# Designing a minibinder for a Vibrio signal transduction histidine kinase

Target kinase sequence, possibly a single domain: MHDPIHDLDAAEWIDETIIQQVIHDTDISIMPMLLTSYIEESQIRLQHIEKAIQLTDHAALEFELHTLGSASLALGNRHLSRCAREMERHCQKQQWNEATALYPKLVRIAHWSLIASQERLELGFEV

Starting minibinder, 87 residues: SLLERLRRFLEELEELMERDGRDDEYFRESFREVRDLLRDPAGNYEESKRALKELVRMLAESPLDREVRRLFVQFILAVYILIRQLR

Co-folded model of the target and the binder:
Amino acid sequence: MHDPIHDLDAAEWIDETIIQQVIHDTDISIMPMLLTSYIEESQIRLQHIEKAIQLTDHAALEFELHTLGSASLALGNRHLSRCAREMERHCQKQQWNEATALYPKLVRIAHWSLIASQERLELGFEV
Amino acid sequence: SLLERLRRFLEELEELMERDGRDDEYFRESFREVRDLLRDPAGNYEESKRALKELVRMLAESPLDREVRRLFVQFILAVYILIRQLR
């Protein structure tokens, strides 16, 4: 099924320049496990974000959005980081309705971001 | 906070490695250094980057059981994300 949001700049779903920076800063040998860990932790964090919205836990919501924004940028999911940071900025201004209104968009962007990350993982890392 | 989660991560990793009989001085010294750097990551940016590379080397060179290796990678990822925020 076509999702218009998936038409956003393909290079920013997972930014290979940032992936190469991670390899440089760590080591190519751990990249499969590192990327696997990022994907799994991001899925869990999205569940924590949903729970924070349901429970009206504003502190937890802001914390999880901040962490998602930092983690996703560090691993090259630039669209996801941008969306998480937009939501976080609303939280910092105590604009909770505006932050929550972006949650459906966050879920869609995260879906395509983590698929891109999984595809990159499956492509593999050459020594 | 992220720092509290990292300290908890480090404690869990140390306990698991001790249980597996890998509580040697090389690991304890390296983890002590990381714990000290986590007190002020911004003030120790270059040392934190060096410590990260040492953690990666330790992971690559050590015969660790799969579960310990996975937890170690989770810790490395969290430290890396922290370091990237400081840039």
């Amino acid at each position: 099924m076509h999702d218009p949001i998936h038409d956003l700049d393909a290079a920013e779903w997972i930014d290979e320049t940032i992936i190469q920076q991670v390899i440089h800063d760590t080591d190519i040998s751990i990249m499969p496990m590192l990327l696997t860990s990022y994907i799994e932790e991001s899925q869990i964090r999205l569940q924590h974000i949903e729970k924070a919205i349901q429970l009206t836990d504003h502190a937890a919501l802001e914390f999880e959005l901040h962490t998602l924004g930092s983690a996703s940028l560090a691993l090259g999911n630039r669209h996801l980081s941008r969306c998480a940071r937009e939501m976080e900025r609303h939280c910092q201004k105590q604009q909770w309705n505006e932050a929550t209104a972006l949650y459906p968009k966050l879920v869609r962007i995260a879906h395509w971001s983590l698929i891109a990350s999984q595809e990159r993982l499956e492509l593999g890392f050459e020594v | 906070s992220l720092l509290e989660r990292l300290r908890r991560f480090l404690e869990e990793l140390e306990e698991l490695m001790e249980r597996d009989g890998r509580d040697d001085e090389y690991f304890r010294e390296s983890f002590r250094e990381v714990r000290d750097l986590l007190r002020d990551p911004a003030g120790n940016y270059e040392e934190s980057k060096r410590a990260l590379k040492e953690l990666v080397r330790m992971l690559a060179e050590s015969p660790l059981d799969r579960e310990v290796r996975r937890l170690f990678v989770q810790f490395i990822l969290a430290v890396y994300i922290l370091i990237r925020q400081l840039r």

The target site was largely helical. Its hydrophobic residues included Val22, Ile30, Met33, Leu34 and Ala74, with polar residues such as Asp25, Ser37 and Ser70 nearby. The starting binder, the first template, met it mainly through helices 3 and 4.

All structures and outcomes here were predicted by a model, not measured, and real binding may differ.

## Variant 1

Swapping arginine 5 to tyrosine and valine 73 to isoleucine was predicted to be neutral, and the template was kept. Position 5 shed a like-charge pairing with target Arg45 but lost contact with Phe63. Ile73 reached target Ile30 as well as Met33 and Leu34.

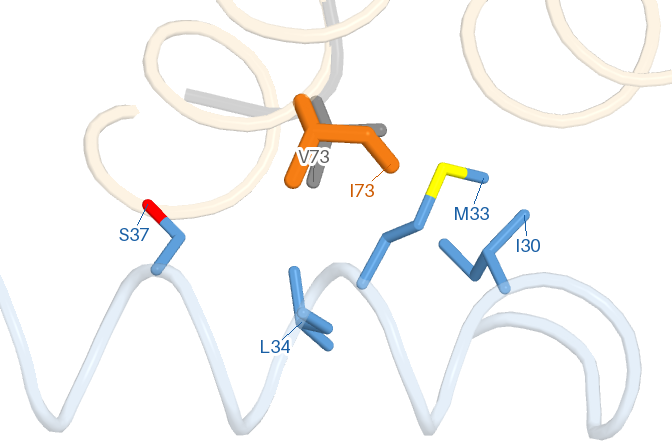
Valine 73 to isoleucine, with the old side chain gray, the new one orange, and target Ile30, Met33, Leu34 and Ser37 blue. Throughout, dashed lines are the polar contacts of just the one model drawn; a bond that most other predictions lack is treated as absent in the text.

## Variant 2

With leucine 52 to aspartate and arginine 70 to isoleucine, predicted binding was far weaker. The binder could not be placed reliably. Leu52 had grazed target Asp25 and Thr26, while Arg70 had no lasting partner. Removing the leucine may have disturbed the support for helix 3.

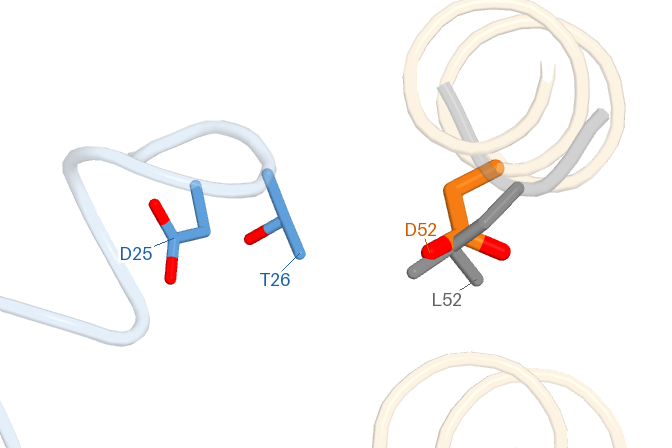
Leucine 52 to aspartate, with target Asp25 and Thr26.

## Variant 3

Arginine 5 to glutamine and lysine 53 to serine gave a poorer predicted binder. Gln5 only brushed target Arg45 and Phe63. Ser53, probably too short, lost the lysine's hydrogen bond to the target His24 backbone and its contact with Asp25.

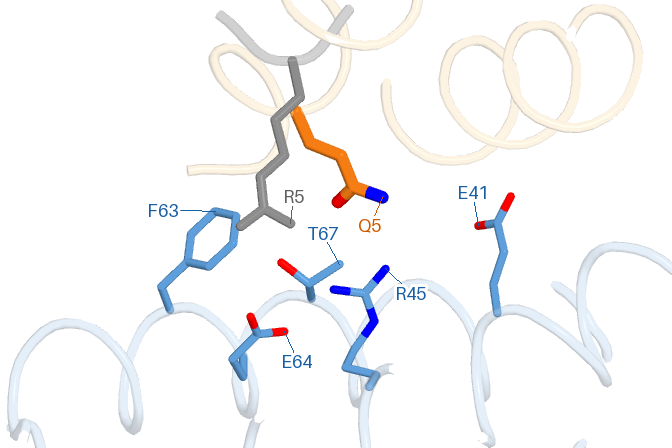
Arginine 5 to glutamine, with target Glu41, Arg45, Phe63 and Thr67.

## Variant 4

Together, arginine 5 to lysine, leucine 52 to tryptophan and lysine 53 to arginine were predicted to destabilize the complex severely. No dependable pose emerged. The charges were preserved, so suspicion fell on the bulky Trp52, though its effect was not isolated.

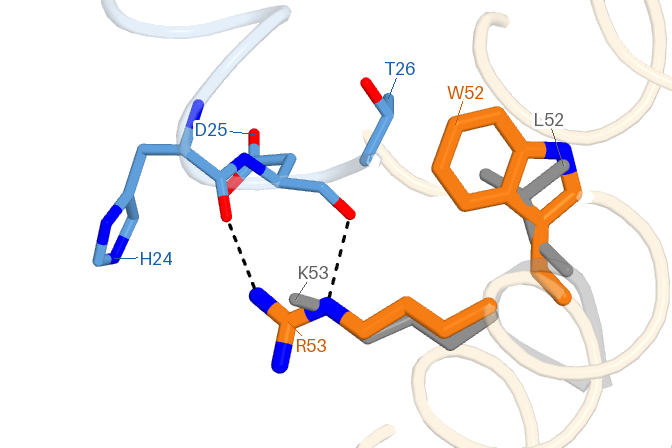
Lysine 53 to arginine and leucine 52 to tryptophan, with target His24, Asp25 and Thr26.

## Variant 5

Glutamine 74 to lysine with leucine 77 to tryptophan was predicted to be highly deleterious. Lys74 gained a salt bridge to target Glu41. Trp77 kept target Leu34 but traded Ser37 and Tyr38 for Ala74 and Leu75. The large ring may have unsettled helix 4, whose Ile81 and Gln85 stopped packing against target Ser70.

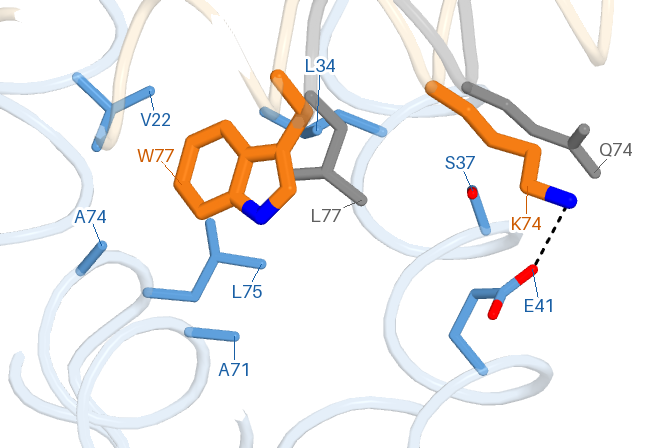
Leucine 77 to tryptophan and glutamine 74 to lysine, with target Leu34, Glu41, Ala74 and Leu75.

## Variant 6

Leucine 52 to arginine, leucine 59 to histidine and glutamine 74 to isoleucine produced a much poorer predicted binder. Its placement was uncertain. All three original residues had touched the target only lightly, so losing two leucines may instead have harmed the binder's own packing.

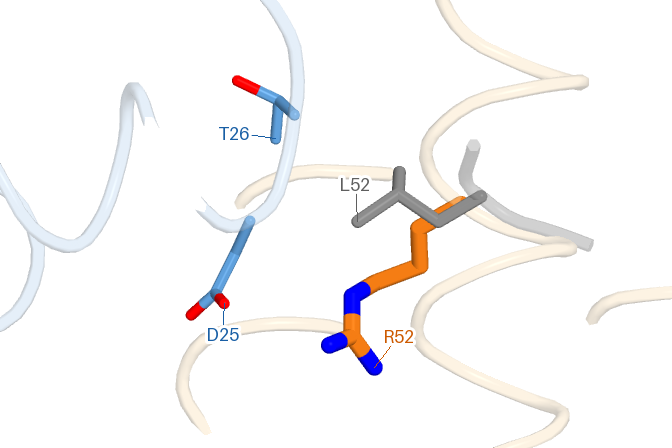
Leucine 52 to arginine, with target Asp25 and Thr26.

## Variant 7

With lysine 49 to methionine, arginine 69 to glutamine and valine 73 to isoleucine, predicted binding was stronger, and this became the template. Met49 lay against target Asp25, whereas the lysine had no regular partner. Gln69 retained target Met33, and Ile73 again added Ile30. Broader packing plausibly helped, but the isoleucine had also appeared in a neutral variant and could not take the credit alone.

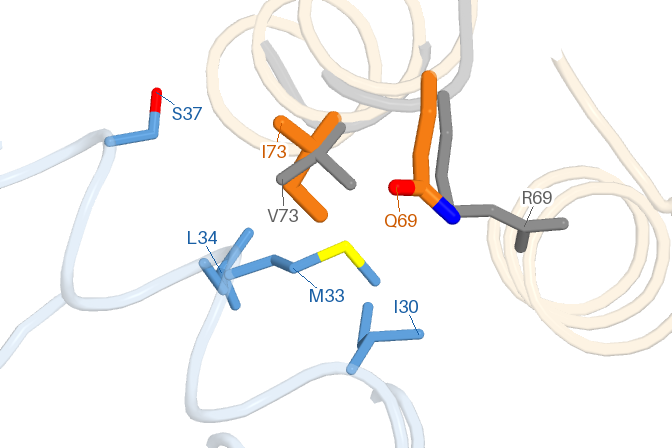
Valine 73 to isoleucine and arginine 69 to glutamine, with target Ile30, Met33 and Leu34.

## Variant 8

Tyrosine 80 to methionine and glutamine 85 to serine were predicted to destabilize the complex greatly. Tyr80 had rested on target Val22, Asp25 and Thr26 and hydrogen-bonded to Asp25, while Met80 offered only nonpolar contact with Val22 and Leu34. Ser85 gave up hydrogen bonds to target His66 and Ser70.

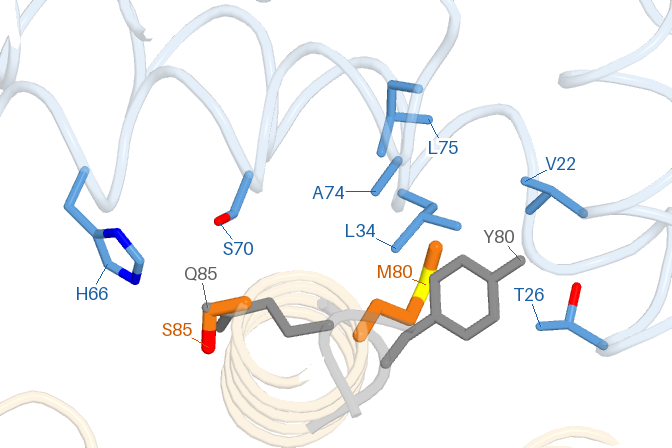
Tyrosine 80 to methionine and glutamine 85 to serine, with target Val22, Leu34, His66 and Ser70.

## Variant 9

Leucine 71 to alanine and glutamine 85 to serine were predicted to stabilize the complex, and both entered the template. Neither new residue consistently touched the target, so the contacts did not explain the gain. Tolerance of Ser85 here suggested that losing Tyr80 had been the previous variant's main problem.

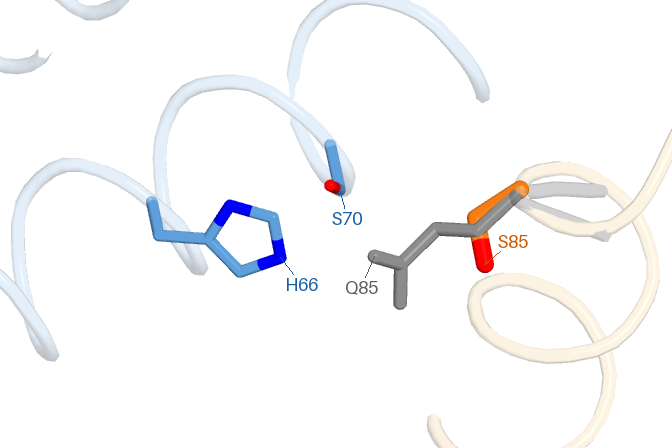
Glutamine 85 to serine, with target His66 and Ser70.

## Variant 10

Swapping isoleucine 73 to arginine and tyrosine 80 to tryptophan made predicted binding much weaker. The binder shifted, with Arg73 leaving target Ile30 and Leu34 and forming a salt bridge to Glu40. Trp80 reached more hydrophobic residues but lacked the hydrogen bond to target Asp25. The new contacts apparently could not replace the old.

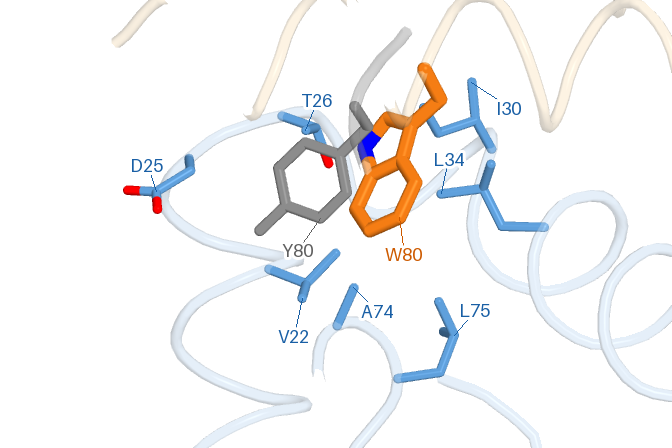
Tyrosine 80 to tryptophan, with target Val22, Asp25, Thr26 and Leu34.

## Variant 11

Valine 56 to asparagine, alanine 60 to serine and arginine 84 to glutamine were predicted to be strongly deleterious. Polar Asn56 only skimmed target Asp27 and Ile30, where valine had sat against Thr26 and Ile30. Ser60 lost marginal contacts. Uncharged Gln84 touched target Ala74 but could not keep the salt bridge to Asp25.

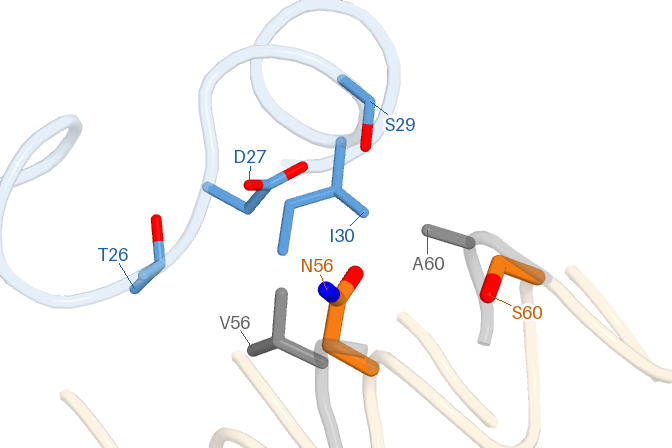
Valine 56 to asparagine and alanine 60 to serine, with target Thr26, Asp27, Ser29 and Ile30.

## Variant 12

Leucine 6 to alanine and isoleucine 81 to threonine gave a better predicted binder, which became the template. Thr81, branched like isoleucine but smaller and more polar, stayed against target Ser70 and Ala71. Ala6 had no regular target partner, yet nearby Leu2 now met target His66 and Thr67, perhaps because helix 1 had settled differently.

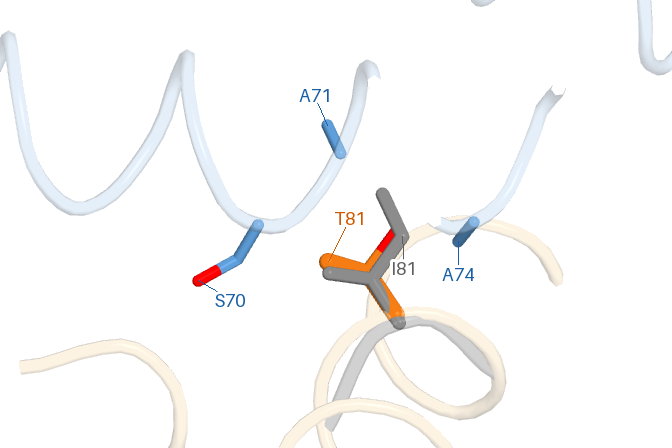
Isoleucine 81 to threonine, with target Ser70, Ala71 and Ala74.

## Variant 13

Changing tyrosine 80 to alanine and arginine 84 to leucine was predicted to destabilize the complex sharply. Both the hydrogen bond and the salt bridge to target Asp25 vanished, and the binder moved. Leu84 lay against target Val22 and Ala74 but offered the carboxylate no polar partner.

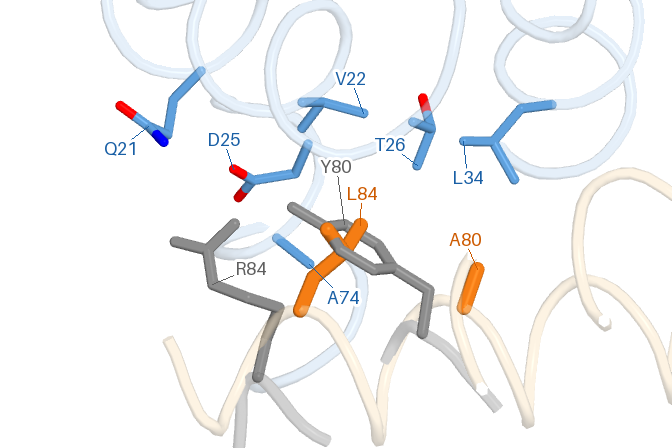
Arginine 84 to leucine and tyrosine 80 to alanine, with target Val22, Asp25, Leu34 and Ala74.

## Variant 14

After lysine 53 to proline, arginine 70 to histidine and leucine 77 to glutamine, predicted binding was far weaker. Pro53 lost the hydrogen bond to target His24 and may have distorted helix 3. His70 lacked the salt bridge that Arg70 had by then formed with target Glu40. Gln77 hydrogen-bonded to target Ser37 but put a polar side chain against Leu34 and Tyr38.

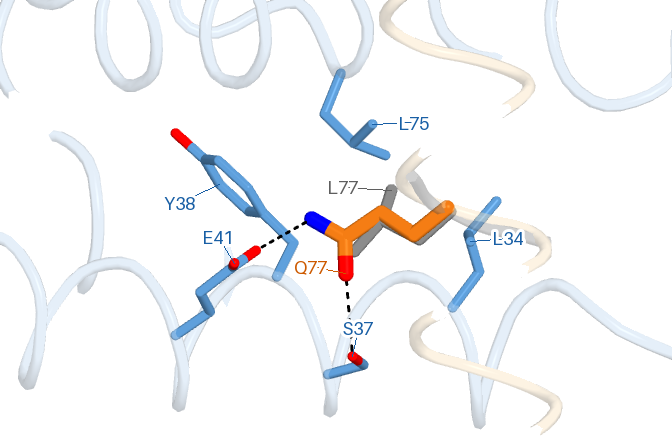
Leucine 77 to glutamine, with target Leu34, Ser37 and Tyr38.

## Variant 15

Glutamate 4 to glutamine and phenylalanine 75 to valine were predicted to be neutral, leaving the template unchanged. Neither position engaged the target consistently before or after, which probably explained the tolerance.

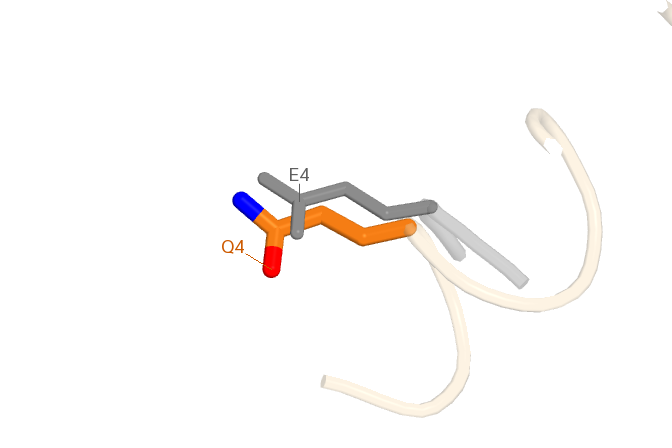
Glutamate 4 to glutamine, with no target residue near enough to draw.

## Variant 16

Leucine 52 to lysine with serine 85 to threonine yielded a far poorer predicted binder. No reliable pose was found. Ser85 had only grazed target Ser70, so the likelier cause was position 52, where every replacement had coincided with uncertain placement.

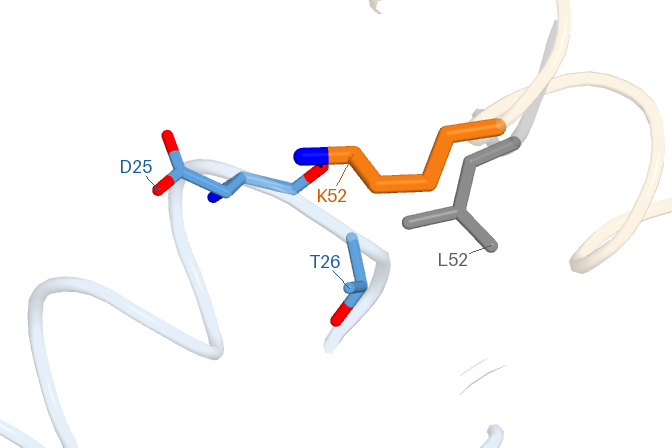
Leucine 52 to lysine, with target Asp25 and Thr26.

## Variant 17

Phenylalanine 9 to leucine, leucine 77 to phenylalanine and tyrosine 80 to tryptophan were predicted to be very deleterious. Leu9 lost a faint contact with target Glu41, and Phe77 exchanged target Ser37 for Ala71 and Leu75. Trp80 touched target Asp25 without hydrogen-bonding, and binder Arg84 lost its salt bridge there. The larger rings may have disrupted that polar arrangement.

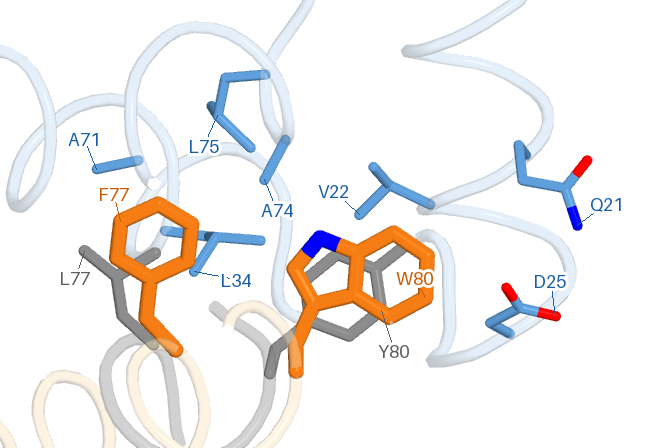
Leucine 77 to phenylalanine and tyrosine 80 to tryptophan, with target Val22, Asp25, Leu34, Ala71 and Leu75.

## Variant 18

With lysine 53 to tyrosine and tyrosine 80 to glycine, predicted binding was much weaker. The pose was too uncertain to interpret. The swaps removed side chains that had hydrogen-bonded to target His24 and Asp25, and glycine may also have loosened helix 4.

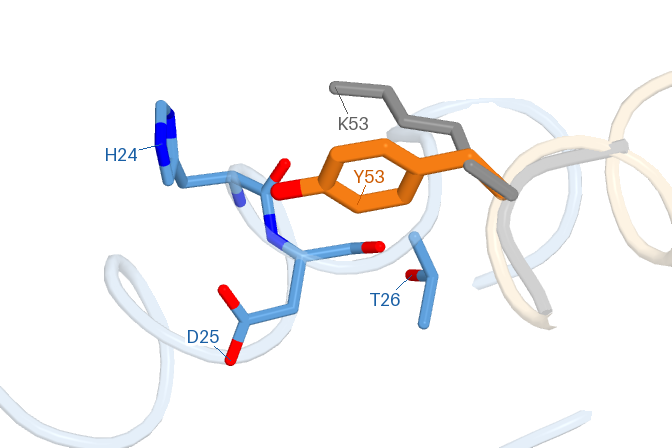
Lysine 53 to tyrosine, overlaid on the template's pose, with target His24, Asp25 and Thr26.

## The resulting design

Variant 12 was the best overall, a far better predicted binder than the start, with a confidently modelled interface. Its accumulated swaps gave it Ala6, Met49, Gln69, Ala71, Ile73, Thr81 and Ser85.

Final sequence: SLLERARRFLEELEELMERDGRDDEYFRESFREVRDLLRDPAGNYEESMRALKELVRMLAESPLDREVQRAFIQFILAVYTLIRSLR

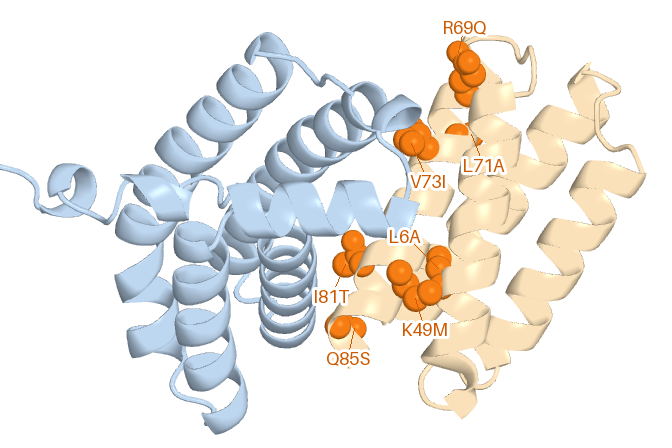
The final complex, with the target pale blue, the binder pale orange and side chains changed from the start as orange spheres.

## What the predictions favored

Because swaps always came in groups, these preferences were inferred. The predictions favored polar partners around target Asp25: a hydrogen-bonding tyrosine at binder position 80, a positive arginine at 84, and a lysine at 53 reaching the neighboring target backbone. Binder Met49 added packing there.

Along the target surface from Ile30 to Tyr38, they favored medium-sized aliphatic side chains, supplied by binder Val56, Leu59, Ile73 and Leu77. Elsewhere, Thr81 suited target Ser70 and Ala71, Leu2 met target His66 and Thr67, and Arg5 and Arg70 paired with target Glu41 and Glu40. Hydrogen bonds from binder position 85 appeared dispensable.

The predictions argued against replacing binder Tyr80 or Leu52, despite the latter's light contact. They also disfavored aromatic or polar residues at 77, polar or charged ones at 56 and 73, and any trade of the bonds to target Asp25 for more hydrophobic contact.